Biochemist: Our target is a lytic transglycosylase domain-containing protein from Enterobacteriaceae, and the binder is a nanobody.

Target: MVDAPPSIPLPTCMVEAAQIYHIPLRGFLALWLTEGGKPGMKNKNKNGTYDYGAFQINTIWANKLASDFGVKAEQLQHDFCASAMASAYILKYNIILEGGDFWQGVGRYHSSGAAAA

Starting nanobody: QVQLQESGGGLVQAGGSLRLSCAASGRISSKNFRGWYRQAPGKERELVATISPRGLADYADSVRGRFTIARDNAKNTVYLQMNSLNPEDTAVYYCNARGLLASLSSPNSYWGQGTQVTVSS

Modelled complex:
Amino acid sequence: MVDAPPSIPLPTCMVEAAQIYHIPLRGFLALWLTEGGKPGMKNKNKNGTYDYGAFQINTIWANKLASDFGVKAEQLQHDFCASAMASAYILKYNIILEGGDFWQGVGRYHSSGAAAA
Amino acid sequence: QVQLQESGGGLVQAGGSLRLSCAASGRISSKNFRGWYRQAPGKERELVATISPRGLADYADSVRGRFTIARDNAKNTVYLQMNSLNPEDTAVYYCNARGLLASLSSPNSYWGQGTQVTVSS
Repeated sequence: MVDAPPSIPLPTCMVEAAQIYHIPLRGFLALWLTEGGKPGMKNKNKNGTYDYGAFQINTIWANKLASDFGVKAEQLQHDFCASAMASAYILKYNIILEGGDFWQGVGRYHSSGAAAA
Repeated sequence: QVQLQESGGGLVQAGGSLRLSCAASGRISSKNFRGWYRQAPGKERELVATISPRGLADYADSVRGRFTIARDNAKNTVYLQMNSLNPEDTAVYYCNARGLLASLSSPNSYWGQGTQVTVSS
């Protein structure tokens, strides 16, 4: 990395989400910065789905989380910490499906519902 | 009232096995994460295993391959099968239930009273 190390405050709930879902914090931070999302954001995809909020959680995943856990897409869209917790779970889910390989799990995160749609 | 009750702890020789159970009542449901954490004297509480509503299990590196978490939603109970135990597994084991968005310290994250596991050499 050629950038000066900025004093970027890490949101406390991202640190906690990474701990709770047992994912590497630096990789989770990189995912967040790569997604480029913000609270309230709702970006339409070519297939008619949406990416919600700070972590750009796709409609397919939002529906799965609603079914499995009872969470609502509006909360994931508007609440930064809710979005972070949900995103950490989704990332962990994909890492496990890729046999524990972090970067393949990140790739699966992008392709399984959100960015690949 | 929400309650989690651990059972199955005790004294076991190194190399042995134990099976912990955590029965839940009240508002704890199939939509909750369930998990096991442990705390040895003078140490911080640490993750052992978690299991999602759909059965997706995650493990601490120190127990992977030796411990297995399972859930029985009909009985609202989670189990921790602990094989190949060694003295470093000695701790109080706590079961936990929480929602997807709840922190471990949240009032909506529920903990049992703990069960002692002691592994003698």

How does it sit?

Structural biologist: On a mostly helical surface. Numbering sequentially along each chain, CDR1's Lys31 and Phe33 and CDR2's Pro53 gather around target Phe69. CDR2's Arg54 and Asp58 form salt bridges with target Asp68 and Lys92. In CDR3, Arg98 hydrogen-bonds to target Tyr21, while Leu100, Leu101 and Leu104 cover nonpolar patches. Nothing here is measured: the structures are computed, and each effect is judged by how a model rates the interface.

Biochemist: Each step mutates the parent, the best design so far. What does Asp58Gly in CDR2 do?

Structural biologist: The variant is predicted to bind much more weakly. Asp58 hydrogen-bonds to target His22 and pairs with target Lys92, touching both. Glycine has no side chain for either job, and the model finds no convincing placement for the nanobody, suggesting that this aspartate is an anchor.

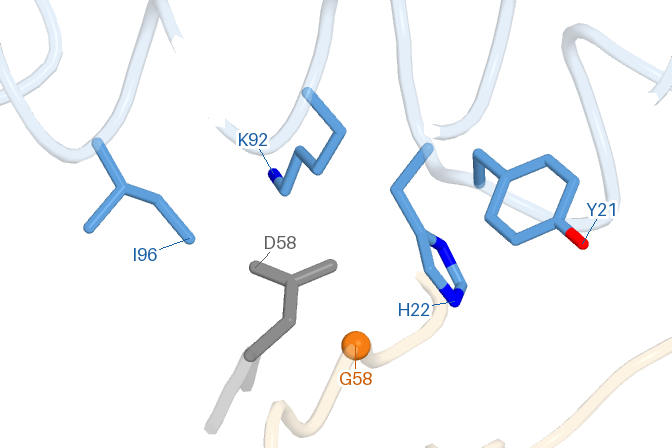
Asp58Gly near target His22 and Lys92, with the old side chain in gray, the new residue in orange and target residues in blue. In every panel, a dashed line is a polar contact in that particular model; the description keeps to bonds found in a majority of the models.

Biochemist: And Ser52Glu, in the same loop?

Structural biologist: Predicted binding is about the same, so the parent stays. Ser52 only grazes target Tyr89. Glutamate hydrogen-bonds to it and lies against both its ring and target Phe69. The cost of taking a charge out of water may cancel those gains.

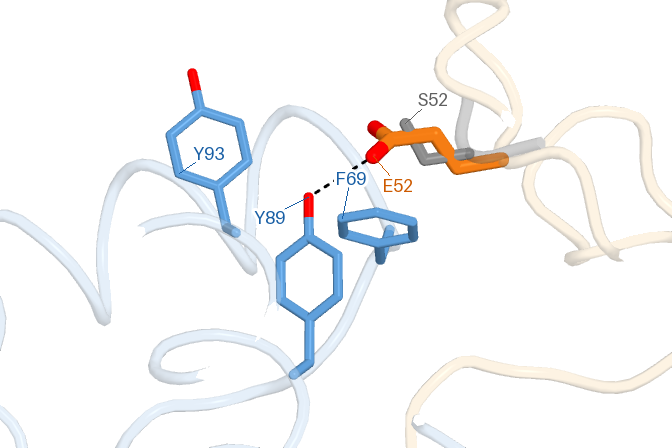
Ser52Glu with target Phe69, Tyr89 and Tyr93.

Biochemist: What about Leu104Phe in CDR3?

Structural biologist: This one is predicted to bind more tightly and becomes the parent. Phenylalanine keeps leucine's contact with target Ile20, and its backbone now hydrogen-bonds to target Glu16. The broad nonpolar ring probably sits better on the isoleucine and settles the loop.

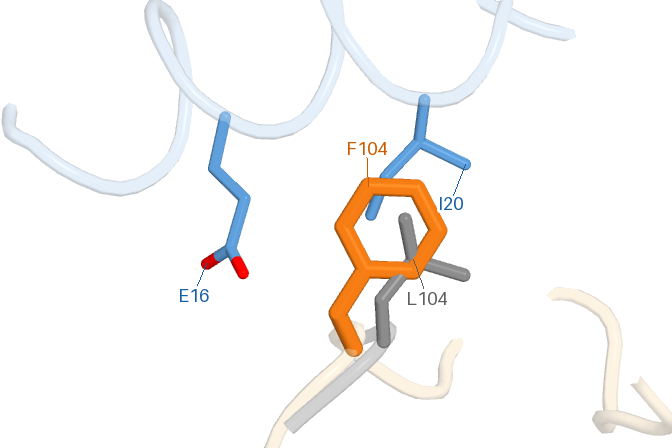
Leu104Phe with target Glu16 and Ile20.

Biochemist: How does Leu101Trp, also in CDR3, fare?

Structural biologist: It is predicted to bind far more weakly. Leu101 nestles among target Val71, Gln75, Ala82 and Ala86. Tryptophan trades Ala86 for target Met85, while binder Arg98 stops packing against target Tyr21 and binder Phe104 loses its backbone hydrogen bond. CDR2 gains some contacts, but the bulky ring seems to unsettle CDR3.

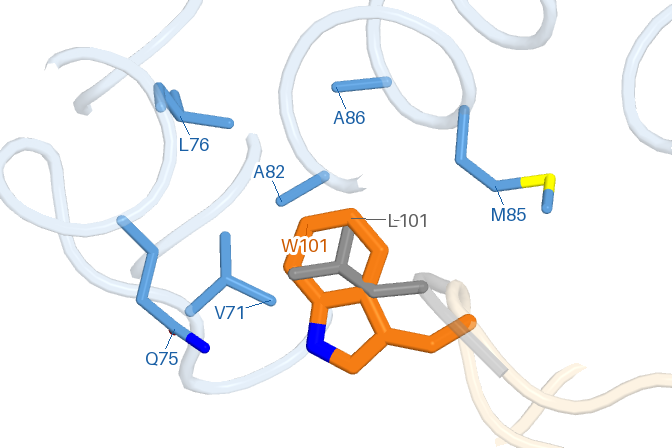
Leu101Trp with target Val71, Gln75, Ala82, Met85 and Ala86.

Biochemist: What happens with Ser52Arg in CDR2 and Leu100Met in CDR3 together?

Structural biologist: Much weaker binding is predicted. Arg52 now rests on target Tyr89. Met100 keeps leucine's partners, target Leu65, Phe69, Val71, Ala86 and Tyr89, but loses the backbone hydrogen bond to target Tyr21. Binder Arg54 also stops packing against target Asp68. The lost bond may matter, though neither mutation can be blamed alone.

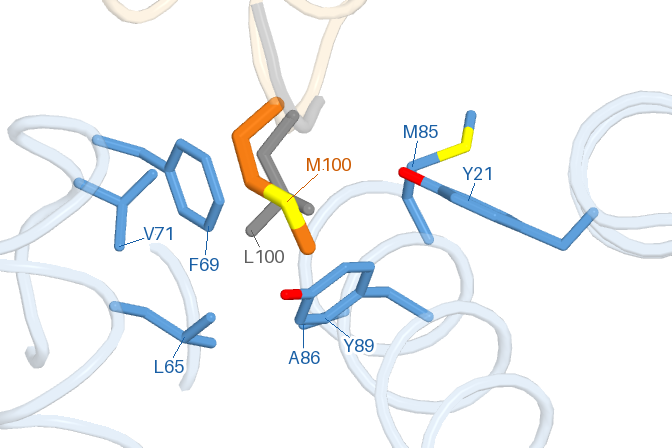
Leu100Met with target Tyr21, Leu65, Phe69, Val71, Ala86 and Tyr89.

Biochemist: And the CDR3 neighbors Ser103Leu and Phe104Asp?

Structural biologist: That pair is predicted to bind more weakly. Leu103 lies against target Glu16 and Met85, which serine only brushes. Asp104, however, hardly reaches target Ile20 and loses the backbone bond to Glu16, and binder Asp58 loses its bond to target His22. An acid beside Glu16 is a plausible liability, but the two effects aren't separated.

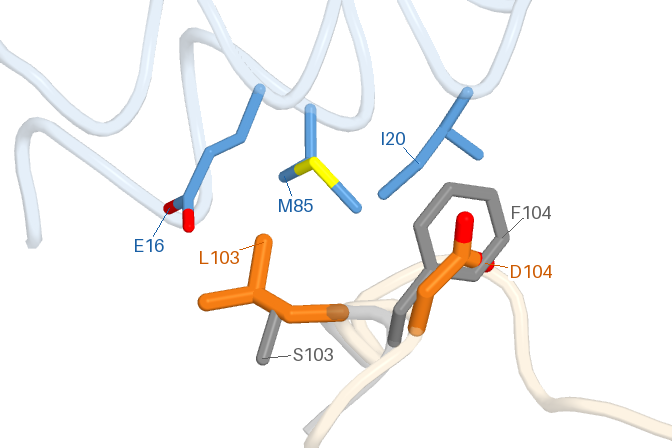
Ser103Leu and Phe104Asp with target Glu16, Ile20 and Met85.

Biochemist: What does the model make of Leu101Asn?

Structural biologist: It predicts far weaker binding and offers no reliable arrangement of the complex. Asparagine is close to leucine in size, but its amide is presumably a poor match for target Val71, Ala82 and Ala86. Taken with tryptophan, this suggests the site selects for both shape and nonpolar character.

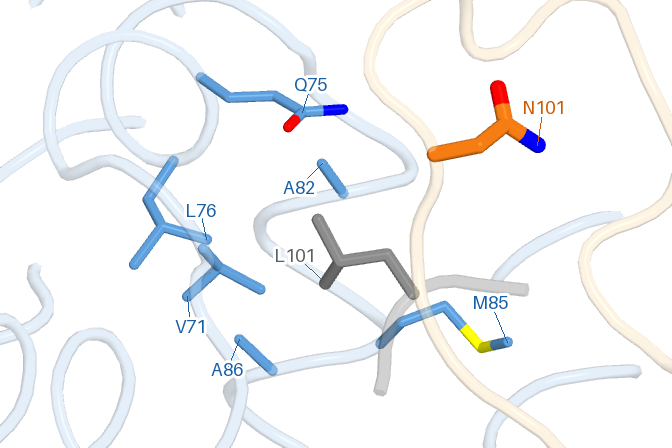
Leu101Asn, overlaid on the parent's pose, with target Val71, Gln75, Ala82 and Ala86.

Biochemist: Where does Phe104Tyr leave us?

Structural biologist: With a design predicted to bind more weakly than the parent. The ring still lies on target Ile20, but the backbone bond to target Glu16 goes, as does binder Asp58's bond to target His22. The added hydroxyl may shift how the ring sits.

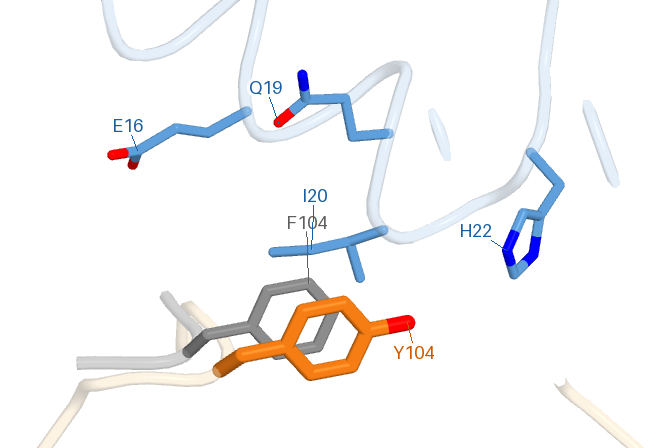
Phe104Tyr with target Glu16, Gln19, Ile20 and His22.

Biochemist: And Phe104Glu?

Structural biologist: The prediction is for much weaker binding. Glutamate gives up target Ile20 and only skims target Glu16, without the backbone bond. Binder Asp58 again loses its bond to target His22. Losing nonpolar contact while bringing two acids together likely explains the drop.

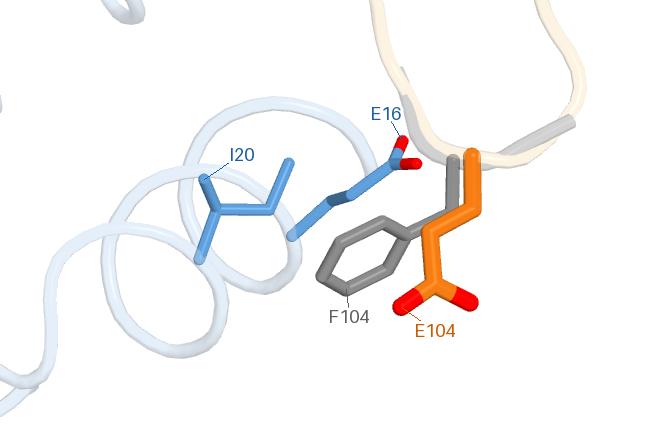
Phe104Glu with target Glu16 and Ile20.

Biochemist: What comes of Arg98Ser in CDR3?

Structural biologist: This variant is predicted to bind far more weakly. In the parent, Arg98 lies along target Ile20 and Tyr21 and hydrogen-bonds to the tyrosine. Serine only touches Tyr21, and the nanobody shifts: its Phe33 and Pro53 leave target Phe69, with Phe33 now meeting target Lys92 and Tyr93. Arginine's reach and hydrogen bond appear to hold the orientation.

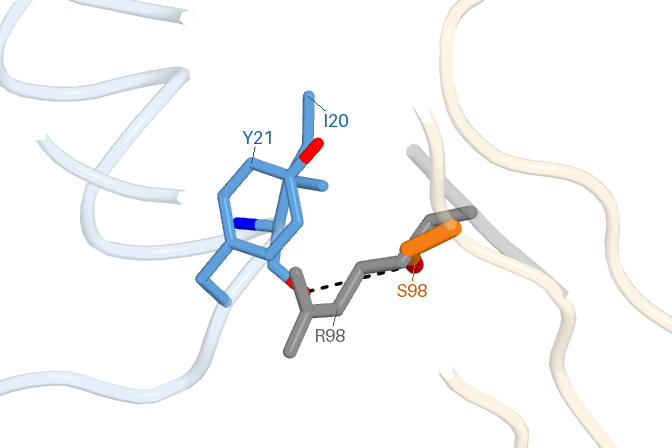
Arg98Ser with target Ile20 and Tyr21, the parent overlaid on the variant's pose.

Biochemist: What about Ala57Thr in CDR2 combined with Phe104Asp?

Structural biologist: Together they are predicted to bind much more weakly. Threonine, like alanine, merely brushes target Ile96. Asp104 has no consistent contact with the target, so the interactions with its Ile20 and Glu16 disappear. That fits the glutamate result, although a contribution from Thr57 can't be excluded.

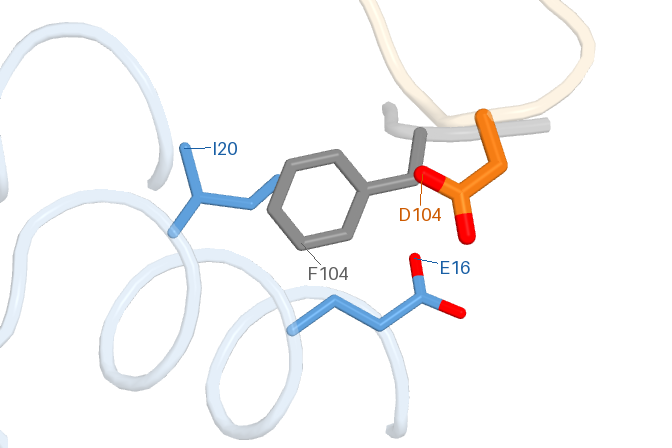
Phe104Asp with target Glu16 and Ile20.

Biochemist: And Ser52Trp with Leu56Ile, both in CDR2?

Structural biologist: The pair is predicted to bind more tightly, and both mutations join Phe104 in the new parent. Where serine scarcely reaches target Tyr89, tryptophan spreads across target Tyr89, Lys92, Tyr93 and Ile96. Ile56 keeps leucine's contacts with Tyr93 and Ile96. The extra covered surface probably outweighs some costs: binder Arg54 comes near the like charge of target Lys64, binder Lys31 loses a hydrogen bond to target Ser67's backbone, and binder Leu100 leaves target Val71. This step alone can't divide the credit.

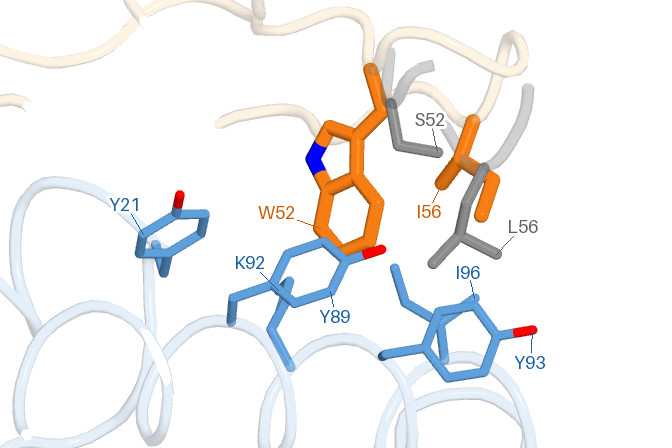
Ser52Trp and Leu56Ile with target Tyr89, Lys92, Tyr93 and Ile96.

Biochemist: How about Pro53Gly in CDR2 plus Arg98Lys in CDR3?

Structural biologist: Predicted binding is far weaker, with no trustworthy model of the complex. Pro53 rests on target Phe69, and glycine removes that ring and may loosen the loop. Lysine keeps the charge but lacks the flat guanidinium group arginine can offer target Tyr21. Either mutation, or both, could be responsible.

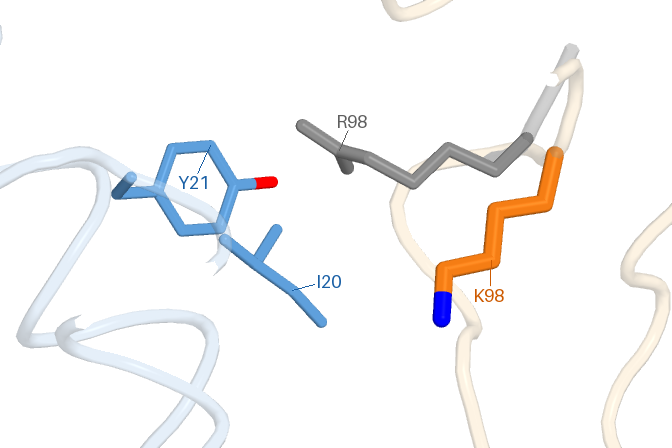
Arg98Lys, overlaid on the parent's pose, with target Ile20 and Tyr21.

Biochemist: What does Trp52Tyr do?

Structural biologist: It is predicted to bind more weakly. Tyrosine keeps target Tyr89 and Lys92 and picks up target Tyr21, but misses target Tyr93 and Ile96. Binder Leu101 also loses target Met85 and Ala86. Since Ile56 is unchanged, tryptophan itself matters here, probably because its double ring spans more of the patch.

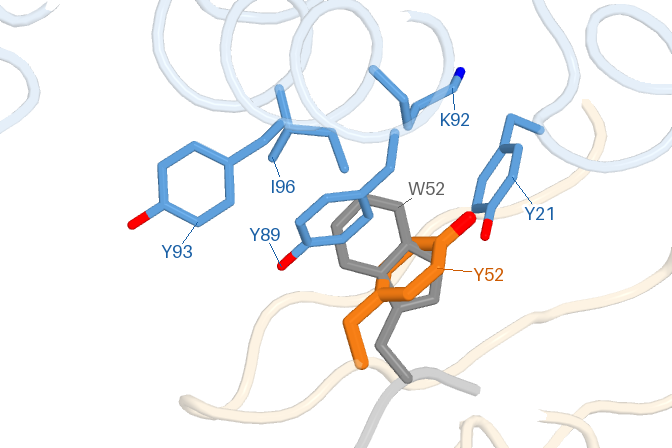
Trp52Tyr with target Tyr21, Tyr89, Lys92, Tyr93 and Ile96.

Biochemist: And Ser105Asn in CDR3?

Structural biologist: It is predicted to bind about as tightly as the parent, which we keep. Both small polar side chains only skim target Glu16, so the swap seems to have little to gain or lose.

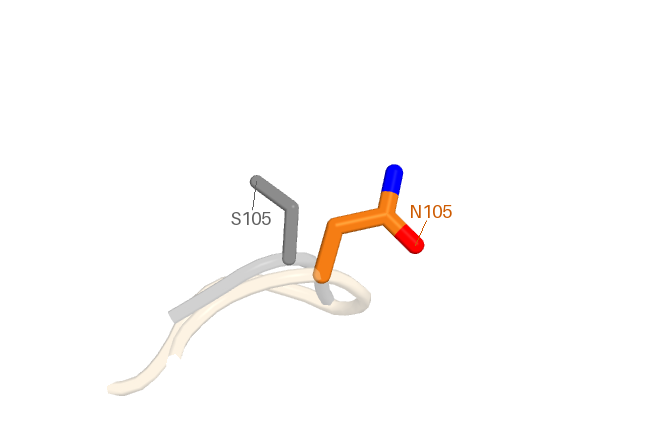
Ser105Asn, with no target residue close enough to be drawn.

Biochemist: What about Tyr59Asp in CDR2 with Arg98Ile?

Structural biologist: That design is predicted to bind much more weakly, and its placement on the target is unresolved. Tyr59 only grazes target His22, though aspartate adds a charge beside binder Asp58. Isoleucine's side chain cannot make arginine's hydrogen bond to target Tyr21. That echoes Arg98Ser, but the mutations aren't isolated.

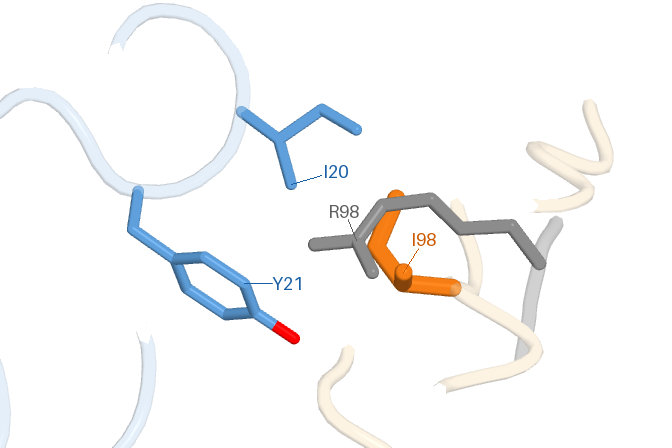
Arg98Ile with target Ile20 and Tyr21.

Biochemist: Which design is best overall?

Structural biologist: The one carrying Ser52Trp, Leu56Ile and Leu104Phe. It is predicted to bind much more tightly than the start, with a confidently modelled interface.

Final nanobody: QVQLQESGGGLVQAGGSLRLSCAASGRISSKNFRGWYRQAPGKERELVATIWPRGIADYADSVRGRFTIARDNAKNTVYLQMNSLNPEDTAVYYCNARGLLASFSSPNSYWGQGTQVTVSS

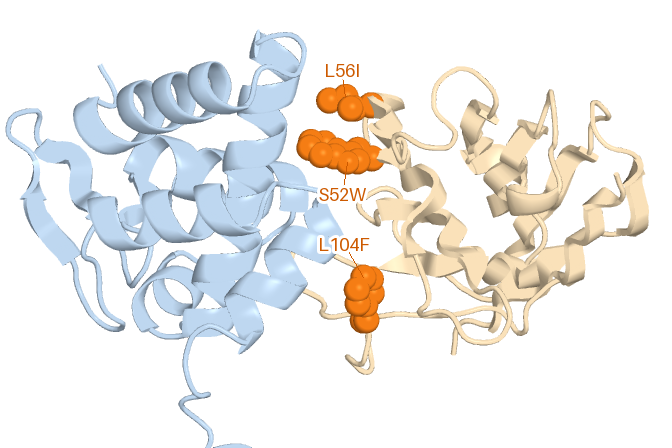
The final complex, with the target in pale blue, the nanobody in pale orange and the side chains that differ from the start as orange spheres.

Biochemist: So what does this target want from a binder?

Structural biologist: The predictions favor two polar anchors: binder Asp58 at target His22 and Lys92, and binder Arg98 at target Tyr21. Around them, they favor well-fitted nonpolar side chains: tryptophan at binder position 52 across target Tyr89, Lys92, Tyr93 and Ile96, leucine at 101 against target Val71, Ala82 and Ala86, and phenylalanine at 104 on target Ile20. Binder Phe33, Pro53, Ile56 and Leu100 complete the packing, though none is tested alone.

The predictions argue against shortening either anchor, putting a bulky ring or a polar amide at 101, shrinking the ring at 52, or adding a hydroxyl or an acid at 104, next to target Glu16.